Tuning a nanobody against a DinB family protein

A surface that mixes charges with exposed rings poses a chemical problem: a binder must cover the nonpolar parts while replacing the water it strips from the polar ones. The target here, a DinB family protein from Amnibacterium setariae, offered such a site, with loops rich in tryptophan and proline beside arginines and aspartates. The binder was a nanobody, a single antibody domain with three variable loops, CDR1 to CDR3. All structures were predicted, and every verdict on binding was inferred from them, not measured.

Target sequence: MDRSDVMASLGQVAVWSLDLAAWGECAQAETEALALEALRRRTGADGVVVTETLRGEDQLFAADRAPATDAHVTRTLAVLREERTRTIEQLRTAGPERWDREDPDVDQPGWMPWRTPAAIARHVVDTESRGYARRLGLPELEPVDDLLEELSRSAAHVRGLLASMPRTGVHRYRDELWTPMRLLRRLAWHERVEGVFLRRRVRALV

Starting nanobody: QVQLVETGGGLVQPGGSLRLSCTASGFDIEDDHLTWYRQAPGKQRELVAVIPKDGFGTNYTDSVRGRFTISRDNTKNMVYLQMNSLKPEDTAVYYCNVNGSTSWGQGTQVTVSS

Predicted starting complex, target first:
């Protein structure tokens, strides 16, 4: 499940950075003004200019339709490497005895069903190596039971996907439209956002 | 063709129970996270419950937690919402959907009234 799709279904506004410097950054709020302020805070940008607004059933920014560039692939891989390092460090800090623990007092939106460190980490892998791969018709990675092995194999799988995937084209997955640039943008966003919840969960447990 | 059909709604007294069903056709739900939503007249559609494909961790909006239970049967290609201790504020059209799809079924009306 893609959290931005769930939040769009709830009437939220999502504002995305399409710049390489803040690649994959997204803020969501009840209004555009609130979402833009949240994005400014996350990125440290002095000014943010809205260049395109998607309405209703429109799914792709103009930038999503552009061919994926080496710069976007390189930037996406850098973001993924940084966030995976943080994810693994958090799991090691918690220790395996806490990976399946839930602290019921951690505040979490109702649309976020993953409530333990392991559940969040497996969701990250499932999204990047299966859900997103499927959306562009790319090979999916079979899961393994060992959590750290799952994360390591998934990082390698995603690197392989990005090295070999087409750089252009629109792929339809059910009623969704996907492009290589959309995939890169979503990858750069997803673990980063899930990592916020993971860090909160680990902090509460230790 | 991809379709989700909601059934099981009806009129029920406060404190009563209903079980909603969602039947998927044209695709297999086993690869999907599934969500129940509801929409009262004049209000925004809101999330009710979510169930991940891997079965680890269901979640609910606060107003239904402890009263509603989401479940799935991948072999029957169905998702369920067991609704207990129903209140008038639960009155709405209930929808199920996958991955926040923009395509919605007709929904099923739940009315909680004396």
């Amino acid at each position: 499940m893609d959290r931005s799709d769930v939040m769009a279904s709830l009437g939220q506004v999502a504002v995305w950075s399409l710049d390489l410097a803040a690649w994959g950054e997204c803020a969501q709020a009840e209004t555009e003004a609130l979402a833009l302020e949240a994005l400014r805070r996350r990125t440290g940008a002095d000014g943010v200019v809205v260049t395109e607004t998607l309405r209703g059933e429109d799914q792709l920014f103009a930038a999503d339709r552009a061919p994926a560039t080496d710069a976007h692939v390189t930037r996406t891989l850098a973001v993924l490497r940084e966030e995976r390092t943080r994810t693994i460090e958090q799991l090691r800090t918690a220790g395996p005895e806490r990976w399946d623990r839930e602290d019921p007092d951690v505040d979490q939106p109702g649309w976020m069903p993953w409530r333990t460190p392991a559940a969040i980490a497996r969701h990250v892998v499932d999204t990047e190596s299966r859900g997103y791969a499927r959306r562009l018709g790319l090979p999916e990675l079979e899961p393994v039971d060992d959590l750290l092995e799952e994360l390591s194999r998934s990082a390698a799988h995603v690197r392989g996907l990005l090295a070999s995937m087409p750089r252009t084209g629109v792929h339809r997955y059910r009623d969704e439209l996907w492009t290589p640039m959309r995939l890169l943008r979503r990858l750069a966003w997803h673990e980063r956002v899930e990592g916020v919840f993971l860090r909160r969960r680990v902090r509460a447990l230790v | 063709q991809v379709q989700l059909v909601e059934t099981g709604g009806g009129l029920v007294q406060p404190g009563g129970s209903l079980r909603l069903s969602c039947t998927a056709s044209g695709f297999d739900i086993e690869d999907d996270h599934l969500t129940w939503y509801r929409q009262a007249p004049g209000k925004q559609r809101e999330l009710v419950a979510v169930i991940p494909k891997d079965g680890f961790g269901t979640n609910y909006t606060d107003s239904v937690r402890g009263r509603f239970t989401i479940s799935r049967d991948n072999t029957k290609n169905m998702v369920y919402l067991q609704m207990n201790s129903l209140k008038p504020e639960d009155t709405a059209v209930y929808y199920c959907n996958v991955n926040g799809s923009t395509s919605w079924g007709q929904g099923t009306q739940v009315t909680v009234s004396s």

Residues are numbered sequentially along each chain, not by an antibody scheme. Each mutant carried one substitution in the nanobody and was compared with the parent, the best design up to that point.

1. The first mutant had glutamate in place of Asp32, a CDR1 residue that formed a salt bridge with the target's Arg174. It was predicted to bind far less strongly than the parent. No reliable pose emerged. Glutamate keeps the charge but is one methylene longer, so the bridge may have depended on exact reach.

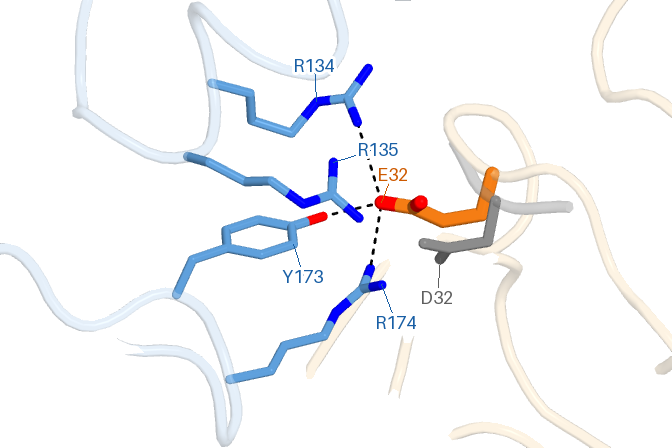
Glutamate in place of Asp32 near the target's Arg134, Arg135, Tyr173 and Arg174, with the old side chain gray, the new one orange and target residues blue. Throughout, dashed lines are the polar contacts of just the one model drawn; the description keeps to bonds found in a majority of the models.

2. Valine was put in place of Gly57 in CDR2, which only grazed the target's Pro113. Modelled binding was much worse than the parent's, and the complex could not be placed with confidence. Glycine permits backbone angles and close approaches that branched valine does not, and either might have mattered.

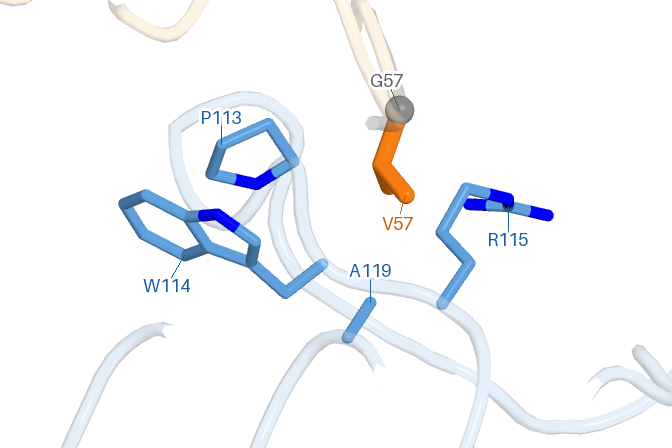
Valine in place of Gly57, overlaid on the parent's pose near the target's Pro113, Trp114 and Arg115.

3. Tyrosine went in place of Ser103, a CDR3 residue in faint contact with the target's Asp175. The predicted effect on binding was strongly negative. The model gave no trustworthy arrangement, so the cause was unclear, though a large ring may not have fitted where serine did.

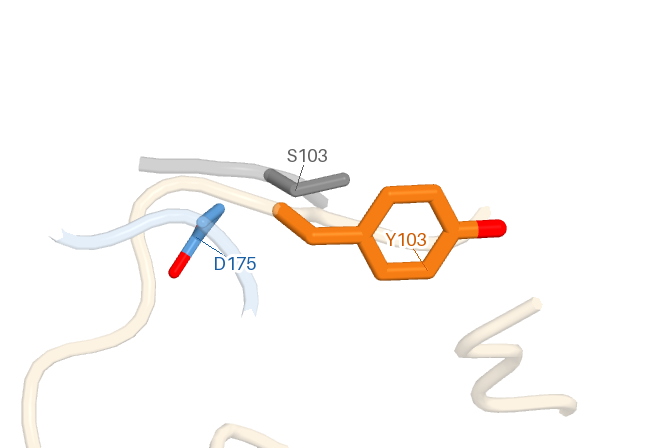
Tyrosine in place of Ser103, overlaid on the parent's pose beside the target's Asp175.

4. This mutant carried methionine in place of His33, which lay in CDR1 and packed against the target's Trp114. It underperformed the parent by a wide computed margin and had no well-defined pose. A flexible, nonpolar chain was perhaps a poor replacement for a flat, polar ring against the indole.

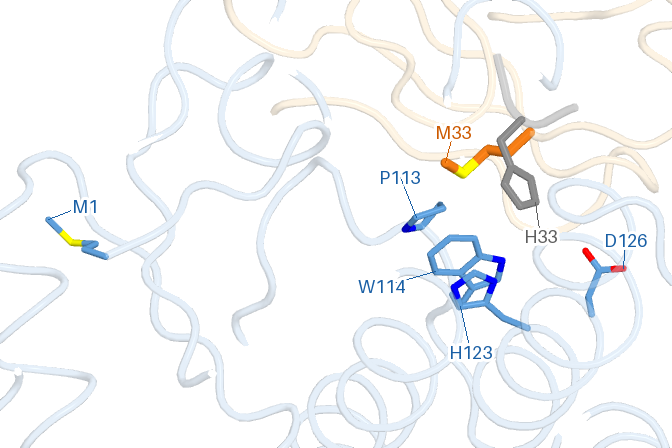
Methionine in place of His33, with the target's Pro113, Trp114, His123 and Asp126.

5. Glutamate was tried in place of Ser101 in CDR3, which hydrogen-bonded to the target's Asp175. The mutant was expected to bind much more weakly than the parent. Its position on the target was uncertain, but the chemistry suggested a reason: a hydrogen-bond donor had given way to a negative charge facing another carboxylate.

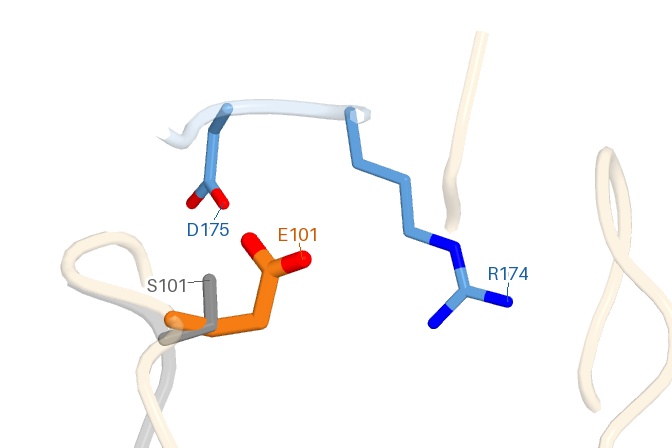
Glutamate in place of Ser101, overlaid on the parent's pose near the target's Arg174 and Asp175.

6. Valine was put in place of Asn59. This CDR2 residue hydrogen-bonded to the backbone of the target's Pro109 and Met112 and packed on Gly110, Met112 and Pro113. Predicted binding fell far below the parent's, with no dependable pose. Valine's side chain cannot form hydrogen bonds, so it probably left those backbone groups without a partner.

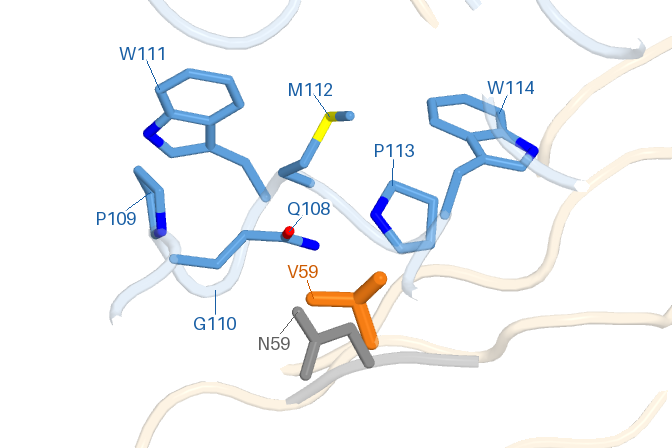
Valine in place of Asn59, overlaid on the parent's pose along the target's loop from Gln108 to Trp114.

7. Tyrosine went in place of Asp54, a CDR2 residue that brushed the target's Trp114. The computed effect was a large loss of binding, and no convincing complex was obtained. So light a contact did not explain this; the added bulk or the loss of a charge near the target's Arg130 may have contributed.

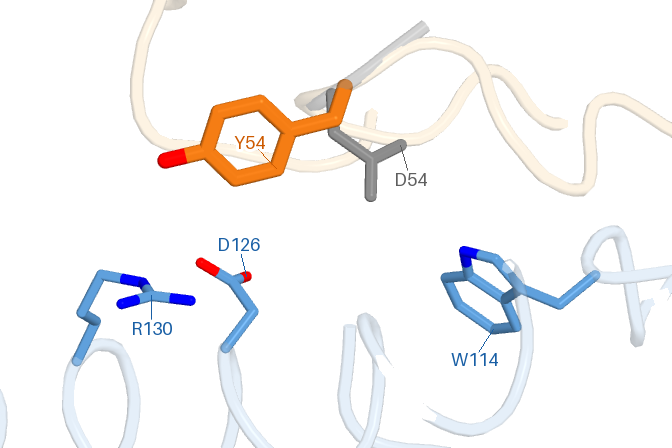
Tyrosine in place of Asp54, overlaid on the parent's pose near the target's Trp114, Asp126 and Arg130.

8. This mutant had glutamine in place of Asn99 in CDR3, which made only marginal contact with the target's Asp5, Arg135 and Glu176. It outperformed the parent in the prediction and became the new parent. Gln99 lightly touched the target's Trp111 and Trp114 instead. The extra methylene may have let the amide reach the tryptophan loop, although such faint contacts hardly accounted for the gain.

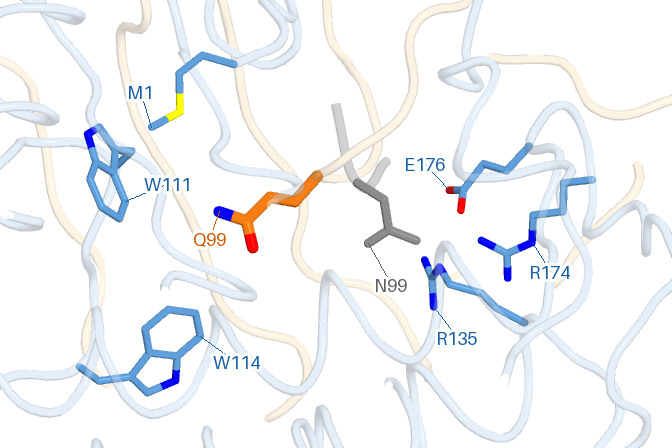
Glutamine in place of Asn99, with the target's Trp111, Trp114, Arg135 and Glu176.

9. Asparagine was tried in place of Asp32, the CDR1 salt-bridge partner of the target's Arg174. The mutant was modelled as binding far less strongly than the parent and lacked a credible pose. Asparagine keeps the size but loses the charge. Together with the glutamate result, this suggested that the position needed both a negative charge and a short side chain.

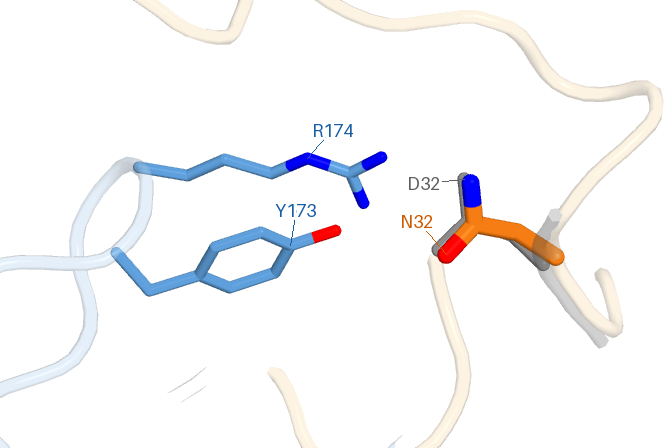
Asparagine in place of Asp32, overlaid on the parent's pose near the target's Tyr173 and Arg174.

10. Leucine was put in place of Thr102, a CDR3 residue with no consistent contact with the target. Predicted binding was better than the parent's, and the substitution was carried forward alongside Gln99. Leu102 packed on the target's Gln59, and its backbone hydrogen-bonded to Asp175. The longer nonpolar side chain plausibly gave the loop a resting place, steadying its backbone beside the carboxylate.

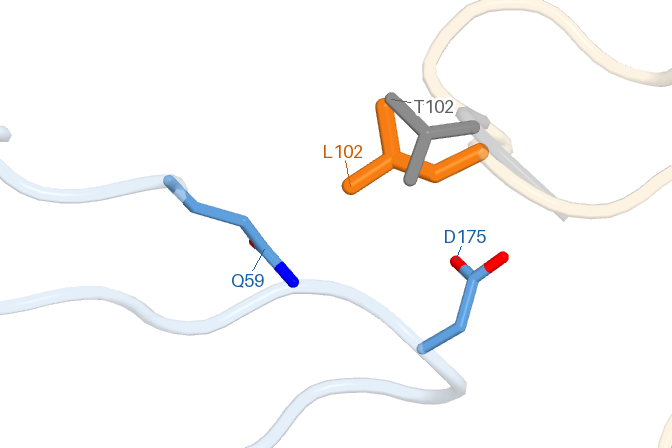
Leucine in place of Thr102, with the target's Gln59 and Asp175.

11. Aspartate went in place of Pro52 in CDR2, which packed on the target's Pro113 and Trp114. The modelled effect on binding was positive, making this mutant the parent. Asp52 kept both contacts. Elsewhere, the nanobody's Asp31 gained a salt bridge with the target's Arg134, its Lys53 no longer lay near that arginine's like charge, and its Asn59 stopped packing on Pro113. The benefit thus seemed indirect, perhaps a small loop adjustment that improved charge pairing.

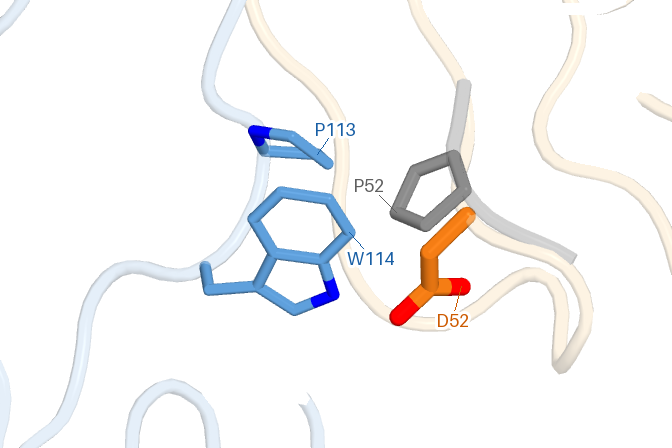
Aspartate in place of Pro52, with the target's Pro113 and Trp114.

12. This mutant carried phenylalanine in place of Asp31, the CDR1 residue that now both packed against the target's Arg134 and formed a salt bridge with it. It was predicted to underperform the parent badly, and its placement was unreliable. An aromatic ring can stack on arginine, but here that apparently could not replace the ion pair.

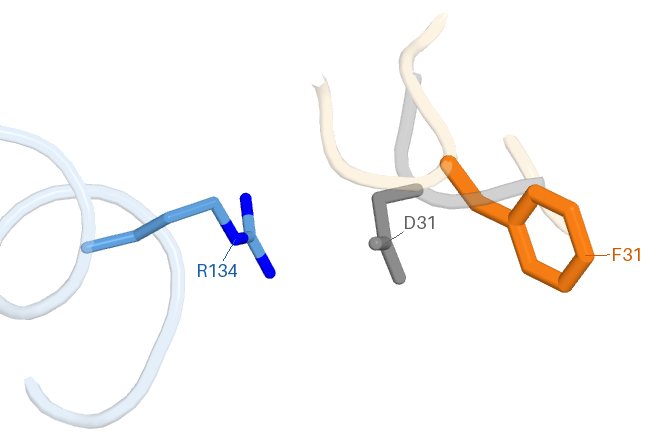
Phenylalanine in place of Asp31, overlaid on the parent's pose beside the target's Arg134.

13. Asparagine was tried in place of Lys53 in CDR2, which packed on the target's Asp126 and formed a salt bridge with it, while lying near the like charge of Arg130. The mutant was computed to bind far less strongly than the parent. Asn53 hydrogen-bonded to Asp126, but the pose shifted: the nanobody's Ser101 and Leu102 lost their hydrogen bonds to Asp175, and Leu102 left Gln59. Lysine's reach and charge probably held the whole domain in register, outweighing any repulsion.

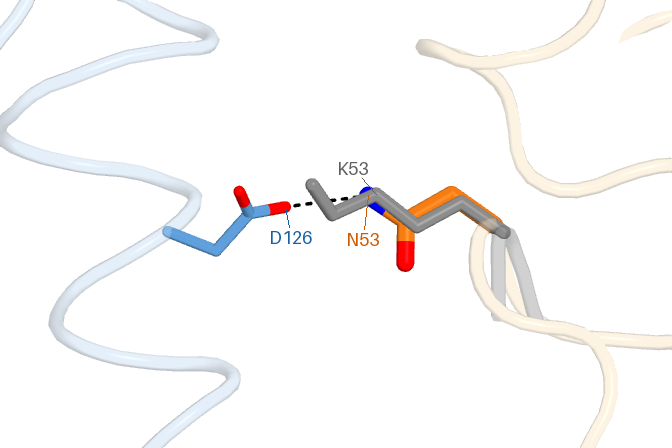
Asparagine in place of Lys53, with the target's Asp126.

14. Lysine was put in place of Gly100, a CDR3 residue that scarcely touched the target's Glu176. Expected binding was much worse than the parent's, and the model settled on no clear pose. Despite the nearby acid, lysine may have lacked room, disturbed the loop's backbone or been repelled by the target's Arg135 and Arg182.

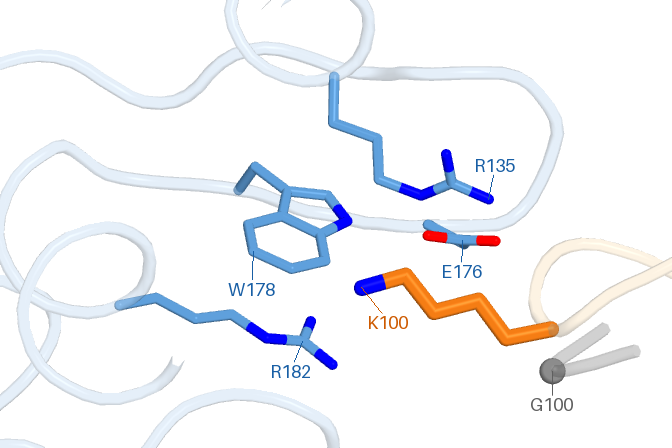
Lysine in place of Gly100, overlaid on the parent's pose near the target's Arg135, Glu176, Trp178 and Arg182.

15. Phenylalanine went in place of Ser101, the CDR3 residue whose hydroxyl bonded to the target's Asp175. The predicted effect on binding was negative, and the parent was kept. Phe101 packed on Asp175 without the hydrogen bond. Both replacements at this position removed the donor, which likely explained their losses; glutamate's larger drop, though from an earlier parent, was consistent with added repulsion.

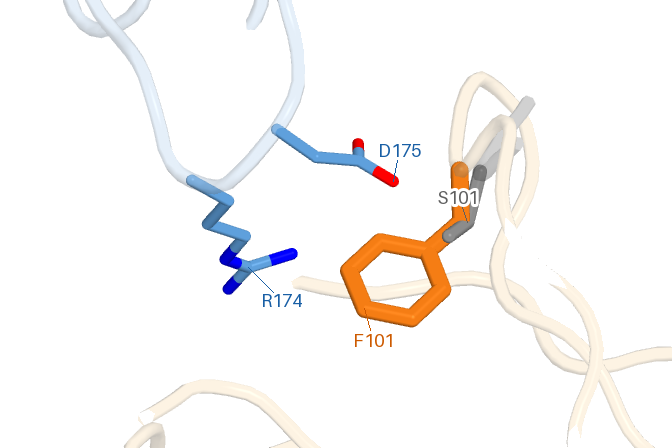
Phenylalanine in place of Ser101, with the target's Arg174 and Asp175.

The best design overall was mutant 11, which combined aspartate in place of Pro52, glutamine in place of Asn99 and leucine in place of Thr102. It was predicted to bind far better than the starting nanobody, with moderate confidence in the interface. In its model, Gln99 hydrogen-bonded to the backbone of the target's Trp111, and Ser103 joined Ser101 and Leu102 in hydrogen bonding to the target's Asp175.

Final nanobody: QVQLVETGGGLVQPGGSLRLSCTASGFDIEDDHLTWYRQAPGKQRELVAVIDKDGFGTNYTDSVRGRFTISRDNTKNMVYLQMNSLKPEDTAVYYCNVQGSLSWGQGTQVTVSS

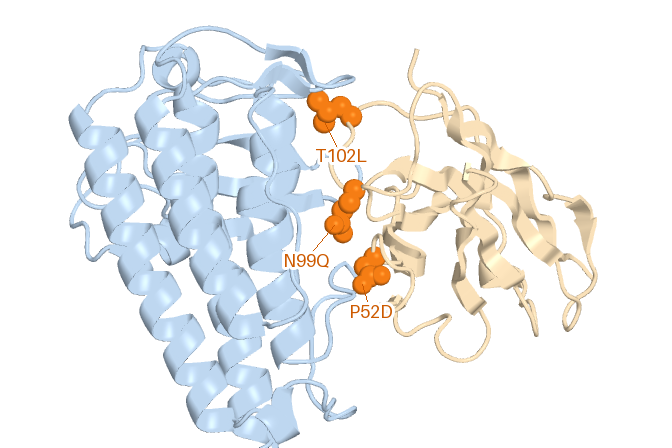
The whole final complex, with the target pale blue, the nanobody pale orange and the side chains that differ from the start as orange spheres.

For this target, the predictions favored closely matched charges: short acids at nanobody positions 31 and 32 for the target's Arg134 and Arg174, and a long base at 53 for its Asp126. Along the target's loop from Pro109 to Trp114, they favored histidine at 33, aspartate at 52 and amides at 59 and 99 that could bond to exposed backbone. The nanobody's Tyr37, Leu47 and Val50 supplied further packing but were never varied. Around the target's Asp175, the preference was for small hydroxyl side chains at 101 and 103, with leucine between them resting on the target's Gln59. The predictions argued against removing salt bridges, lengthening Asp32, trading hydrogen-bonding groups for hydrocarbon, facing Asp175 with an acid, and adding bulk at 54, 57, 100 or 103, where light contact was no sign of tolerance.